Mutational analysis of a minibinder against a cupin domain-containing protein

The target is a cupin domain-containing protein from Hyphomicrobiales.

Target sequence: MYPINYSKFAYYKIDNDDLDSVEPKPIDFLGGGLHRMVGVGIEEPCCQVVFEDFFPGHEYKWTTWVDQLDFVTSGKAEITFYQPPSLEEKRTVLVEAPCIYLIPRGTPLVWKVIGDEVFRHFSFDVPHPQFPSDLAKSVKAKRAAAK

Starting binder sequence: KFITKADVVEMYLYVSEKYGKKSGKKVAEKVTRFPILLGLLDAYGKLSEEEEKELYEVMDEAKELVNKYENLDDFKALFD

Co-folded model of the target and the binder:
């Protein structure tokens, strides 16, 4: 159980220059396309917020381990994913700014950025992605007790 | 203790610059697989026998990889 009641009020005034100033880099394990991201100072147990760009003509791959909402402020993407828990149902949806969508944890996704605009989005991780470290302690304890 | 996408990207870049892109990609993939399985366990309450075996294997592999490289102390704590 996560004690989300321990989070504090946090505020970020949206400023595109915060992300525009970050040099994009190719990141092979995400799919090899140009990528940039920046934290916006919201780092609470209940939620982490990141400001992120995916670039036209590239594909990006990620599987979340916390639930994630994306608020898309620019661009358009085709998102292909496998629905958890079985991962047997494959779907492709078109999303375009302005929009919000939810990614349940454990969902493998591929974003294909289409059109000429950068696919700019805020990602709201719920809870903060560090949550698995507490569960990892429980799993380690269970493993040790079994042997 | 953090393990976020930003942290994995930083680790990938660091390991890739110091030890090569092949090493960076391998570490990033293994380090992320552990919390992914934990997230599934938390969401669904259980793993299959095969998934539980994978969880322990990935935990050991990720720990070995993060101990192999300098300056990955924050990631090592996840596996201790």
């Amino acid at each position: 159980m996560y004690p989300i009641n321990y989070s504090k009020f946090a505020y970020y005034k949206i400023d595109n220059d915060d992300l525009d100033s970050v040099e994009p880099k190719p990141i092979d394990f995400l799919g090899g396309g140009l990528h940039r991201m920046v934290g916006v100072g919201i780092e609470e147990p209940c939620c982490q917020v990141v400001f992120e760009d995916f670039f036209p003509g590239h594909e990006y791959k990620w599987t979340t381990w916390v639930d994630q909402l994306d608020f898309v402020t620019s661009g358009k993407a085709e998102i292909t994913f496998y629905q958890p828990p079985s991962l047997e149902e494959k779907r492709t949806v078109l999303v375009e700014a302005p929009c919000i969508y939810l990614i349940p944890r454990g969902t493998p996704l591929v974003w294909k950025v289409i059109g000429d605009e950068v696919f700019r989005h805020f990602s709201f991780d719920v809870p903060h992605p560090q949550f698995p470290s507490d569960l990892a302690k429980s799993v380690k304890a269970k493993r040790a007790a079994a042997k | 203790k953090f393990i976020t996408k930003a942290d994995v990207v930083e680790m990938y870049l660091y390991v890739s610059e110091k030890y090569g892109k092949k090493s960076g990609k391998k570490v990033a993939e293994k380090v992320t697989r552990f919390p992914i399985l934990l997230g599934l366990l938390d969401a669904y309450g259980k793993l299959s026998e095969e998934e539980e075996k994978e969880l322990y294997e990935v935990m050991d592999e990720a720990k070995e990889l993060v101990n192999k490289y300098e300056n990955l102390d924050d990631f090592k704590a996840l596996f201790d």

All structures and outcomes described here are computational predictions, and none has been tested experimentally.

1. Adding K21R to the starting binder should make binding much weaker. K21, in the binder's second helix, only grazes D28 in a target loop, and the mutant cannot be placed reliably on the target. Arginine keeps the positive charge that suits an aspartate, so this contact does not explain the loss.

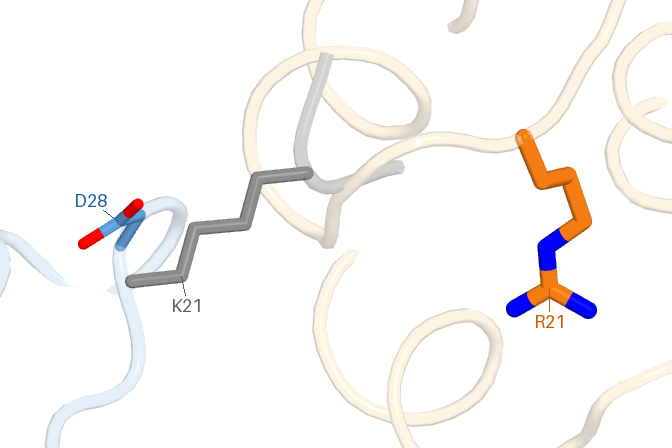
K21R near target D28, with the mutant laid onto the earlier design's pose; the old side chain is gray, the new one orange and target residues blue. In every panel, a dashed line is a polar contact in that particular model; a bond that most other predictions lack is treated as absent in the text.

2. F34I+D42E+L78E is predicted to be strongly unfavorable for binding. In the starting design, F34 rests on target A136, D42 forms a salt bridge with target R105 and lies against F131, and L78 brushes target K140. The mutant has no dependable binding position. A longer acid at 42 could misalign the salt bridge, but its effect cannot be separated from the others.

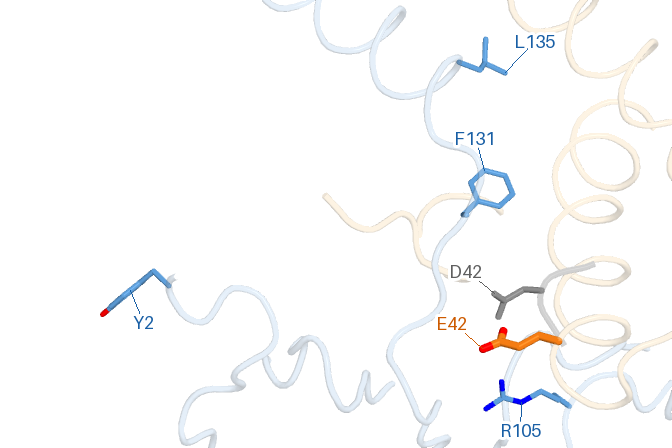
D42E with target Y2, R105, F131 and L135.

3. Engineered into the starting design, A28M+L40H+L41W is expected to loosen binding. These second-helix residues originally meet target F29, G106 and, marginally, V139, respectively. The larger replacements may crowd the interface, although the modelled complex is too uncertain to show where.

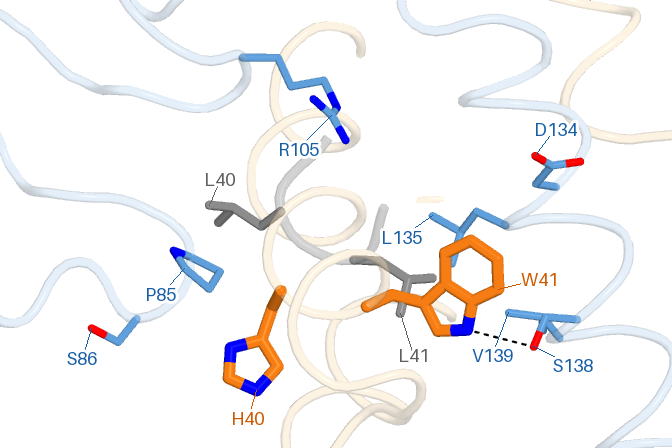
L41W and L40H with target residues including P85, R105, L135 and V139.

4. Mutant T32S is predicted to lower affinity sharply. T32, in the second helix, sits against target W62 and W65, and the mutant finds no settled position. Serine keeps the hydroxyl but lacks the methyl group, which may be what fits these aromatic rings.

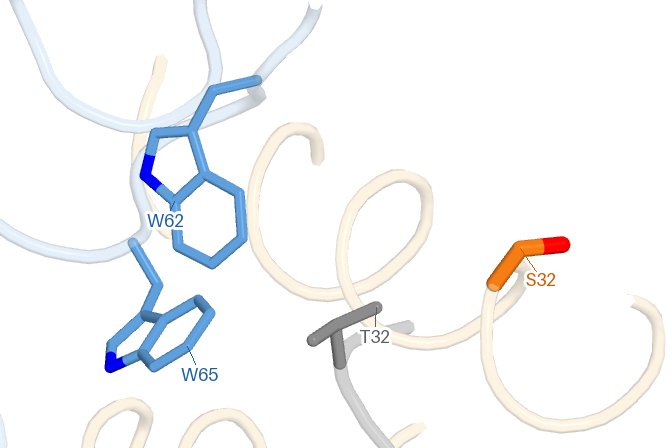
T32S beside target W62 and W65, laid onto the earlier design's pose.

5. With A28L+E52R+M59I in place, the binder is predicted to fall far behind the starting design. A28 originally contacts target F29, while in the third helix E52 skims target K142 and M59 lies along K140. Reversing the charge near a lysine is one plausible cost, but the mutant's placement is unresolved and no mutation is isolated.

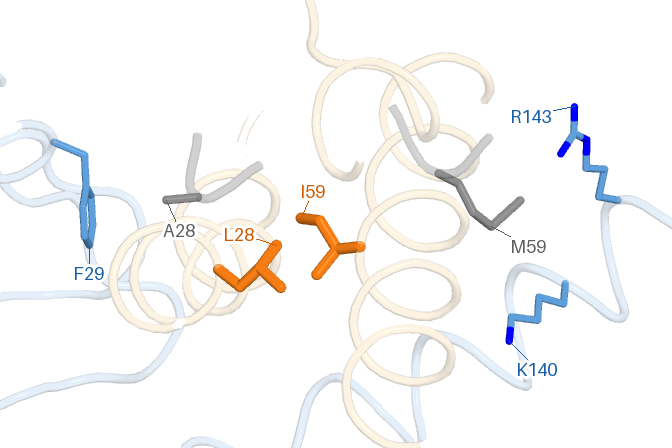
M59I and A28L with target F29, K140 and R143, laid onto the earlier design's pose.

6. Adding D60E should weaken binding considerably. D60, in the third helix, forms a salt bridge with target R143, whereas the mutant yields no trustworthy complex. Since the charge is unchanged, the extra methylene may put the carboxylate in a less useful position.

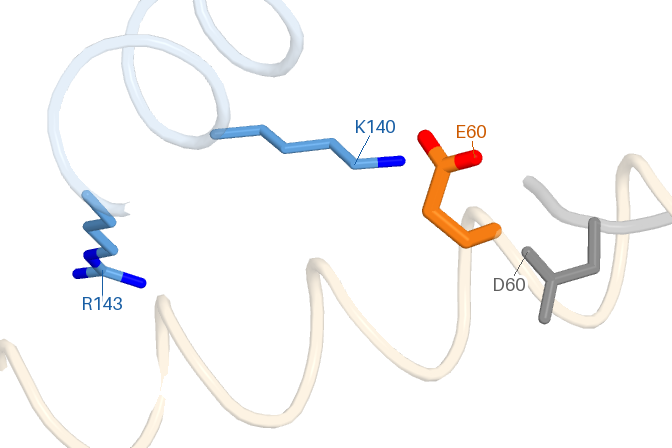
D60E with target K140 and R143.

7. F34Q+E52Y+F79L is computed to be highly unfavorable for binding. It removes the ring resting on target A136 and the acid near target K142, and changes the fourth-helix residue whose backbone hydrogen-bonds to target K140. Leucine could in principle keep that bond, but the mutant's position is too uncertain to tell.

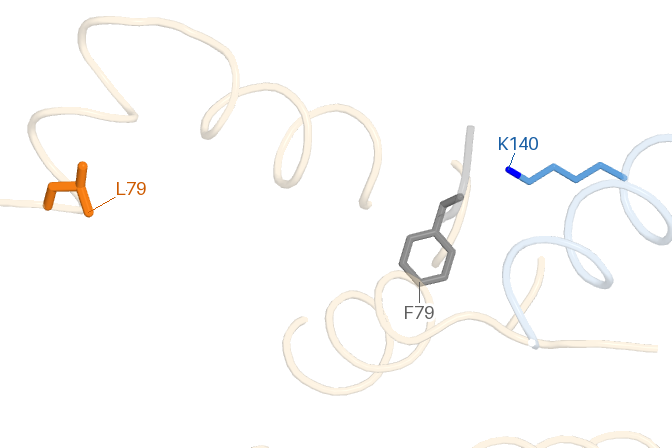
F79L beside target K140, laid onto the earlier design's pose.

8. Introduced into the starting design, L13Q+K21V+F34Y is predicted to loosen binding greatly. It makes the first-helix contact with target I27 polar, removes the charge near target D28 and adds a hydroxyl to the ring against target A136. No reliable complex emerges. Every mutant altering F34 has fared poorly, though always with other mutations present.

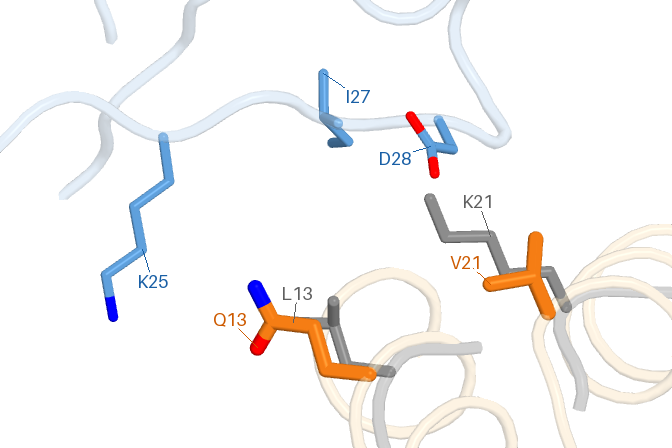
L13Q and K21V with target K25, I27 and D28.

9. Mutant A28S is expected to reduce affinity substantially. Binder A28 lies against target F29, and with serine the binding position becomes uncertain. A hydroxyl is probably a poor partner for this nonpolar surface, and serine also favors a helix less than alanine does.

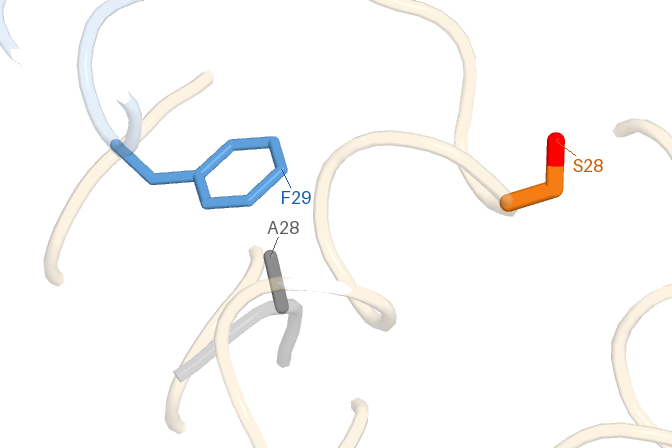
A28S beside target F29, laid onto the earlier design's pose.

10. With D80N in place, the binder is predicted to underperform the starting design. The C-terminal D80 makes only glancing contact with target K140, and the mutant is not placed with confidence. Neutralizing the side chain may remove some attraction to this basic target helix.

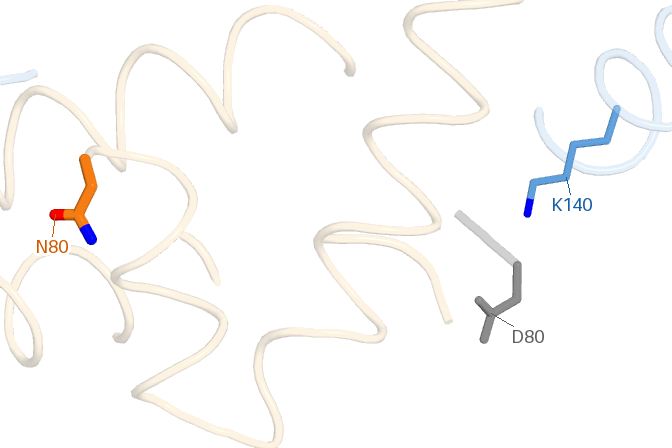
D80N beside target K140, laid onto the earlier design's pose.

11. Adding V9I+P35L+Y56F should make binding tighter. In the first helix, I9 keeps valine's contacts with target I27 and F29 and also reaches L30, H35 and M37. L35 retains target W65 and adds F131 and P132, while F56 retains target R143 and adds V139. Binder F2 gains target C47, Q48 and D125, although T4, K5 and Y12 lose their packing against target P129, M37 and D28, respectively. Broader nonpolar contact and the removal of a helical proline could both help, but the credit cannot be divided. This mutant becomes the best design so far.

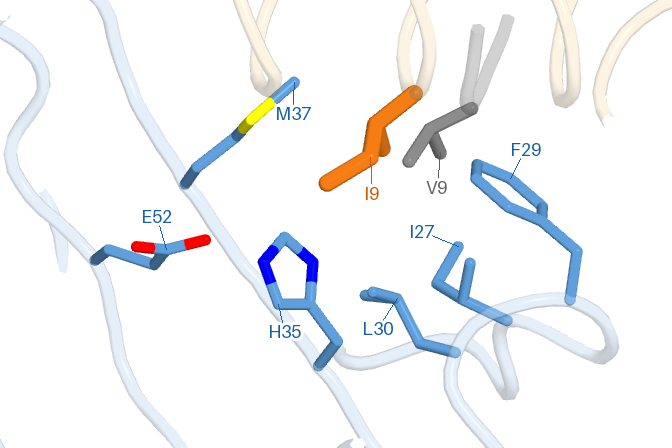
V9I with target I27, F29, L30, H35, M37 and E52.

12. K21R, now made in this triple mutant, is predicted to be strongly favorable for binding. Where K21 has no stable target contact, R21 forms a salt bridge with target D28. Binder Y12 also packs against D28 and hydrogen-bonds to its backbone, and binder K25 meets target F29, while Y44 loses target P84. The same mutation is predicted to be harmful in mutant 1, which suggests that arginine helps only once the surrounding interface holds it near D28. It is carried forward.

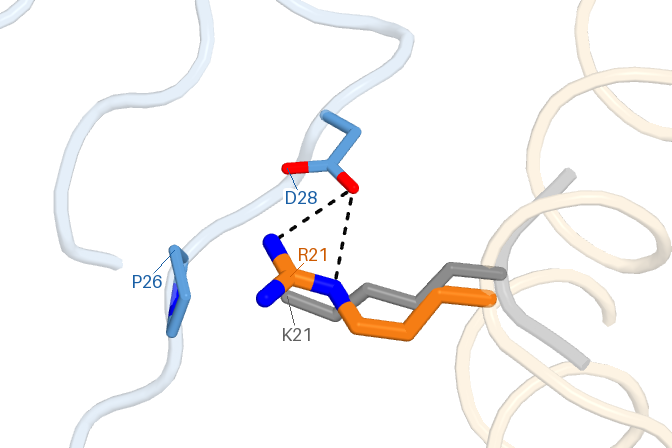
K21R with target P26 and D28.

13. Engineered into the best design so far, K1Y is expected to loosen binding markedly. The N-terminal lysine brushes target Q48, whereas tyrosine grazes target F131, P132 and S133. Binder Y44 regains target P84, but Y12 loses its bond to the D28 backbone, L13 loses target K25, and binder K25 loses target F29. The new terminus may shift the binder away from the D28 loop.

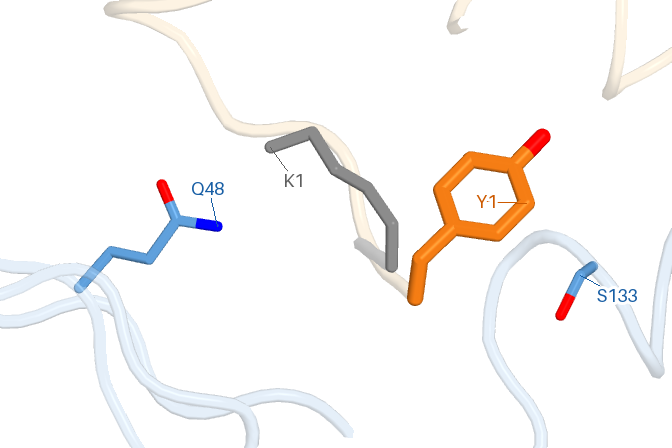
K1Y with target Q48 and S133.

14. Mutant V8T+F56W+F79L is predicted to leave affinity about the same. T8 keeps target W65 but loses F29, and W56 keeps target R143 but loses V139, as does binder M59. The backbone hydrogen bond to target K140 passes from residue 79 to L78, perhaps limiting the cost. These mutations are not carried forward.

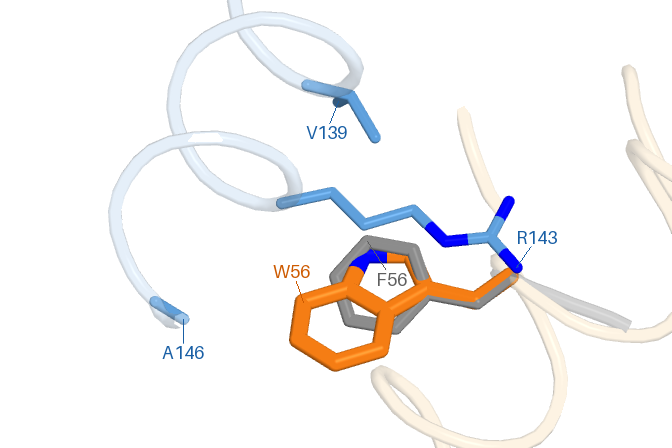
F56W with target V139, R143 and A146.

15. With A43R in place, the binder is predicted to perform far below the best design so far. A43, in the second helix, sits against target R105. Arginine keeps that contact but brings two positive charges together, so repulsion is the likely cause.

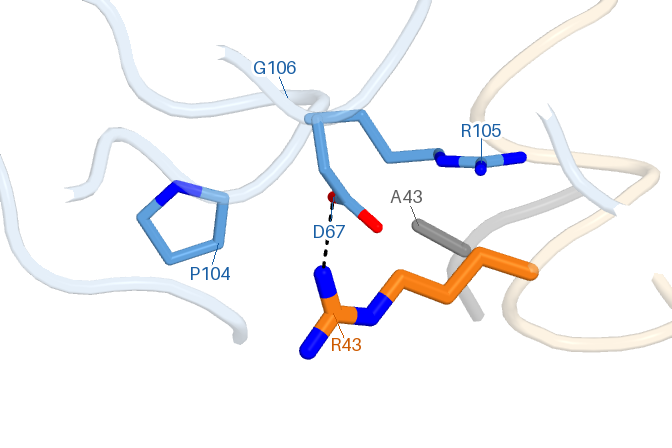
A43R with target D67, P104, R105 and G106.

16. Adding A6S+E29R+D60P should make binding far weaker. Beforehand, A6 nestles against target M37 and V50, E29 lies on target F29, and D60 pairs with target R143. The mutant has no well-defined position. Proline cannot form that salt bridge and may distort the third helix, though the other mutations could also contribute.

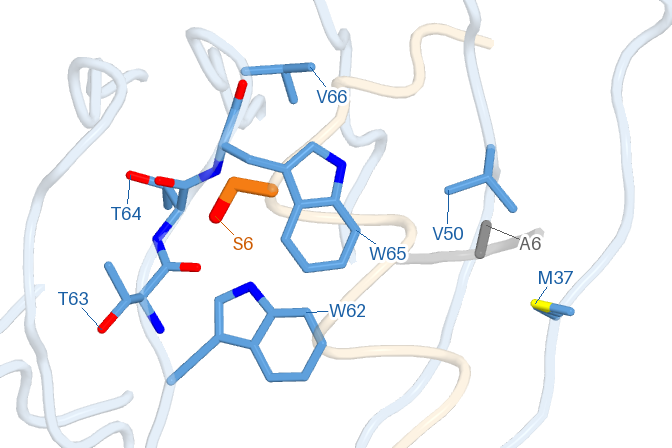
A6S with target residues including M37, V50, W62 and W65, laid onto the earlier design's pose.

17. A28R is predicted to be very unfavorable for binding. Arginine still touches target F29, and binder T4 gains a hydrogen bond to target Q48, but V8 loses target F29 and I9 loses target I27 and L30. The long, charged side chain probably disturbs the seating of the first helix. Together with the other mutants at 28, this suggests a site suited to something both small and nonpolar.

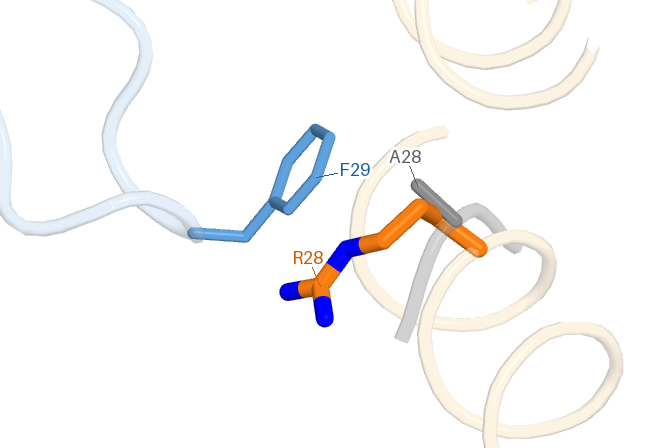
A28R beside target F29.

The best design overall is mutant 12, which carries V9I+K21R+P35L+Y56F. It is predicted to bind far better than the starting design, and its interface is modelled with confidence.

Final binder sequence: KFITKADVIEMYLYVSEKYGRKSGKKVAEKVTRFLILLGLLDAYGKLSEEEEKELFEVMDEAKELVNKYENLDDFKALFD

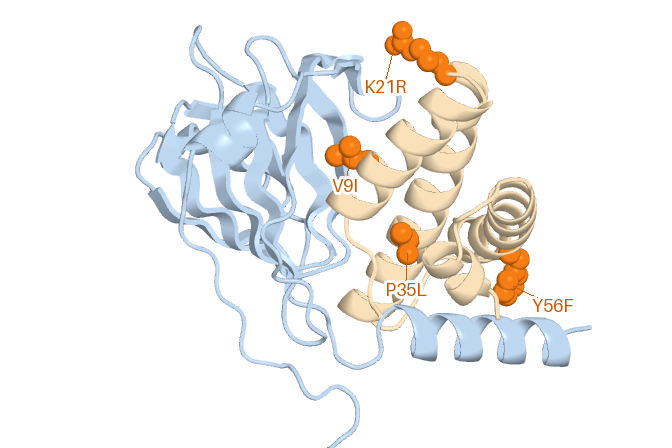
The final complex, with the target pale blue, the binder pale orange and side chains that differ from the start as orange spheres.

The predictions favor a binder that closely covers the target's nonpolar surface around I27, F29, L30 and M37. Binder I9, Y12, L13 and a small A28 serve this region, while R21 pairs with target D28 once the surrounding interface supports it. Target W62 and W65 are met by binder T32, L35 and I36, and the threonine appears to need its methyl group. Target V139 is covered by hydrophobic L55, F56 and M59. The preferences for I9, L35 and F56 rest on their joint result.

The target's basic residues favor acidic partners: binder D42 for R105, E52 for K142 and D60 for R143, with aspartate preferred to glutamate at 60 in the starting design. Binder K5 supplies the opposite charge for target E52. The predictions disfavor a positive charge at 43, polar or bulky residues at 28, tyrosine at 1 and neutralizing D80. Even conservative mutations are best judged in context, because their predicted effect can reverse when the rest of the interface changes.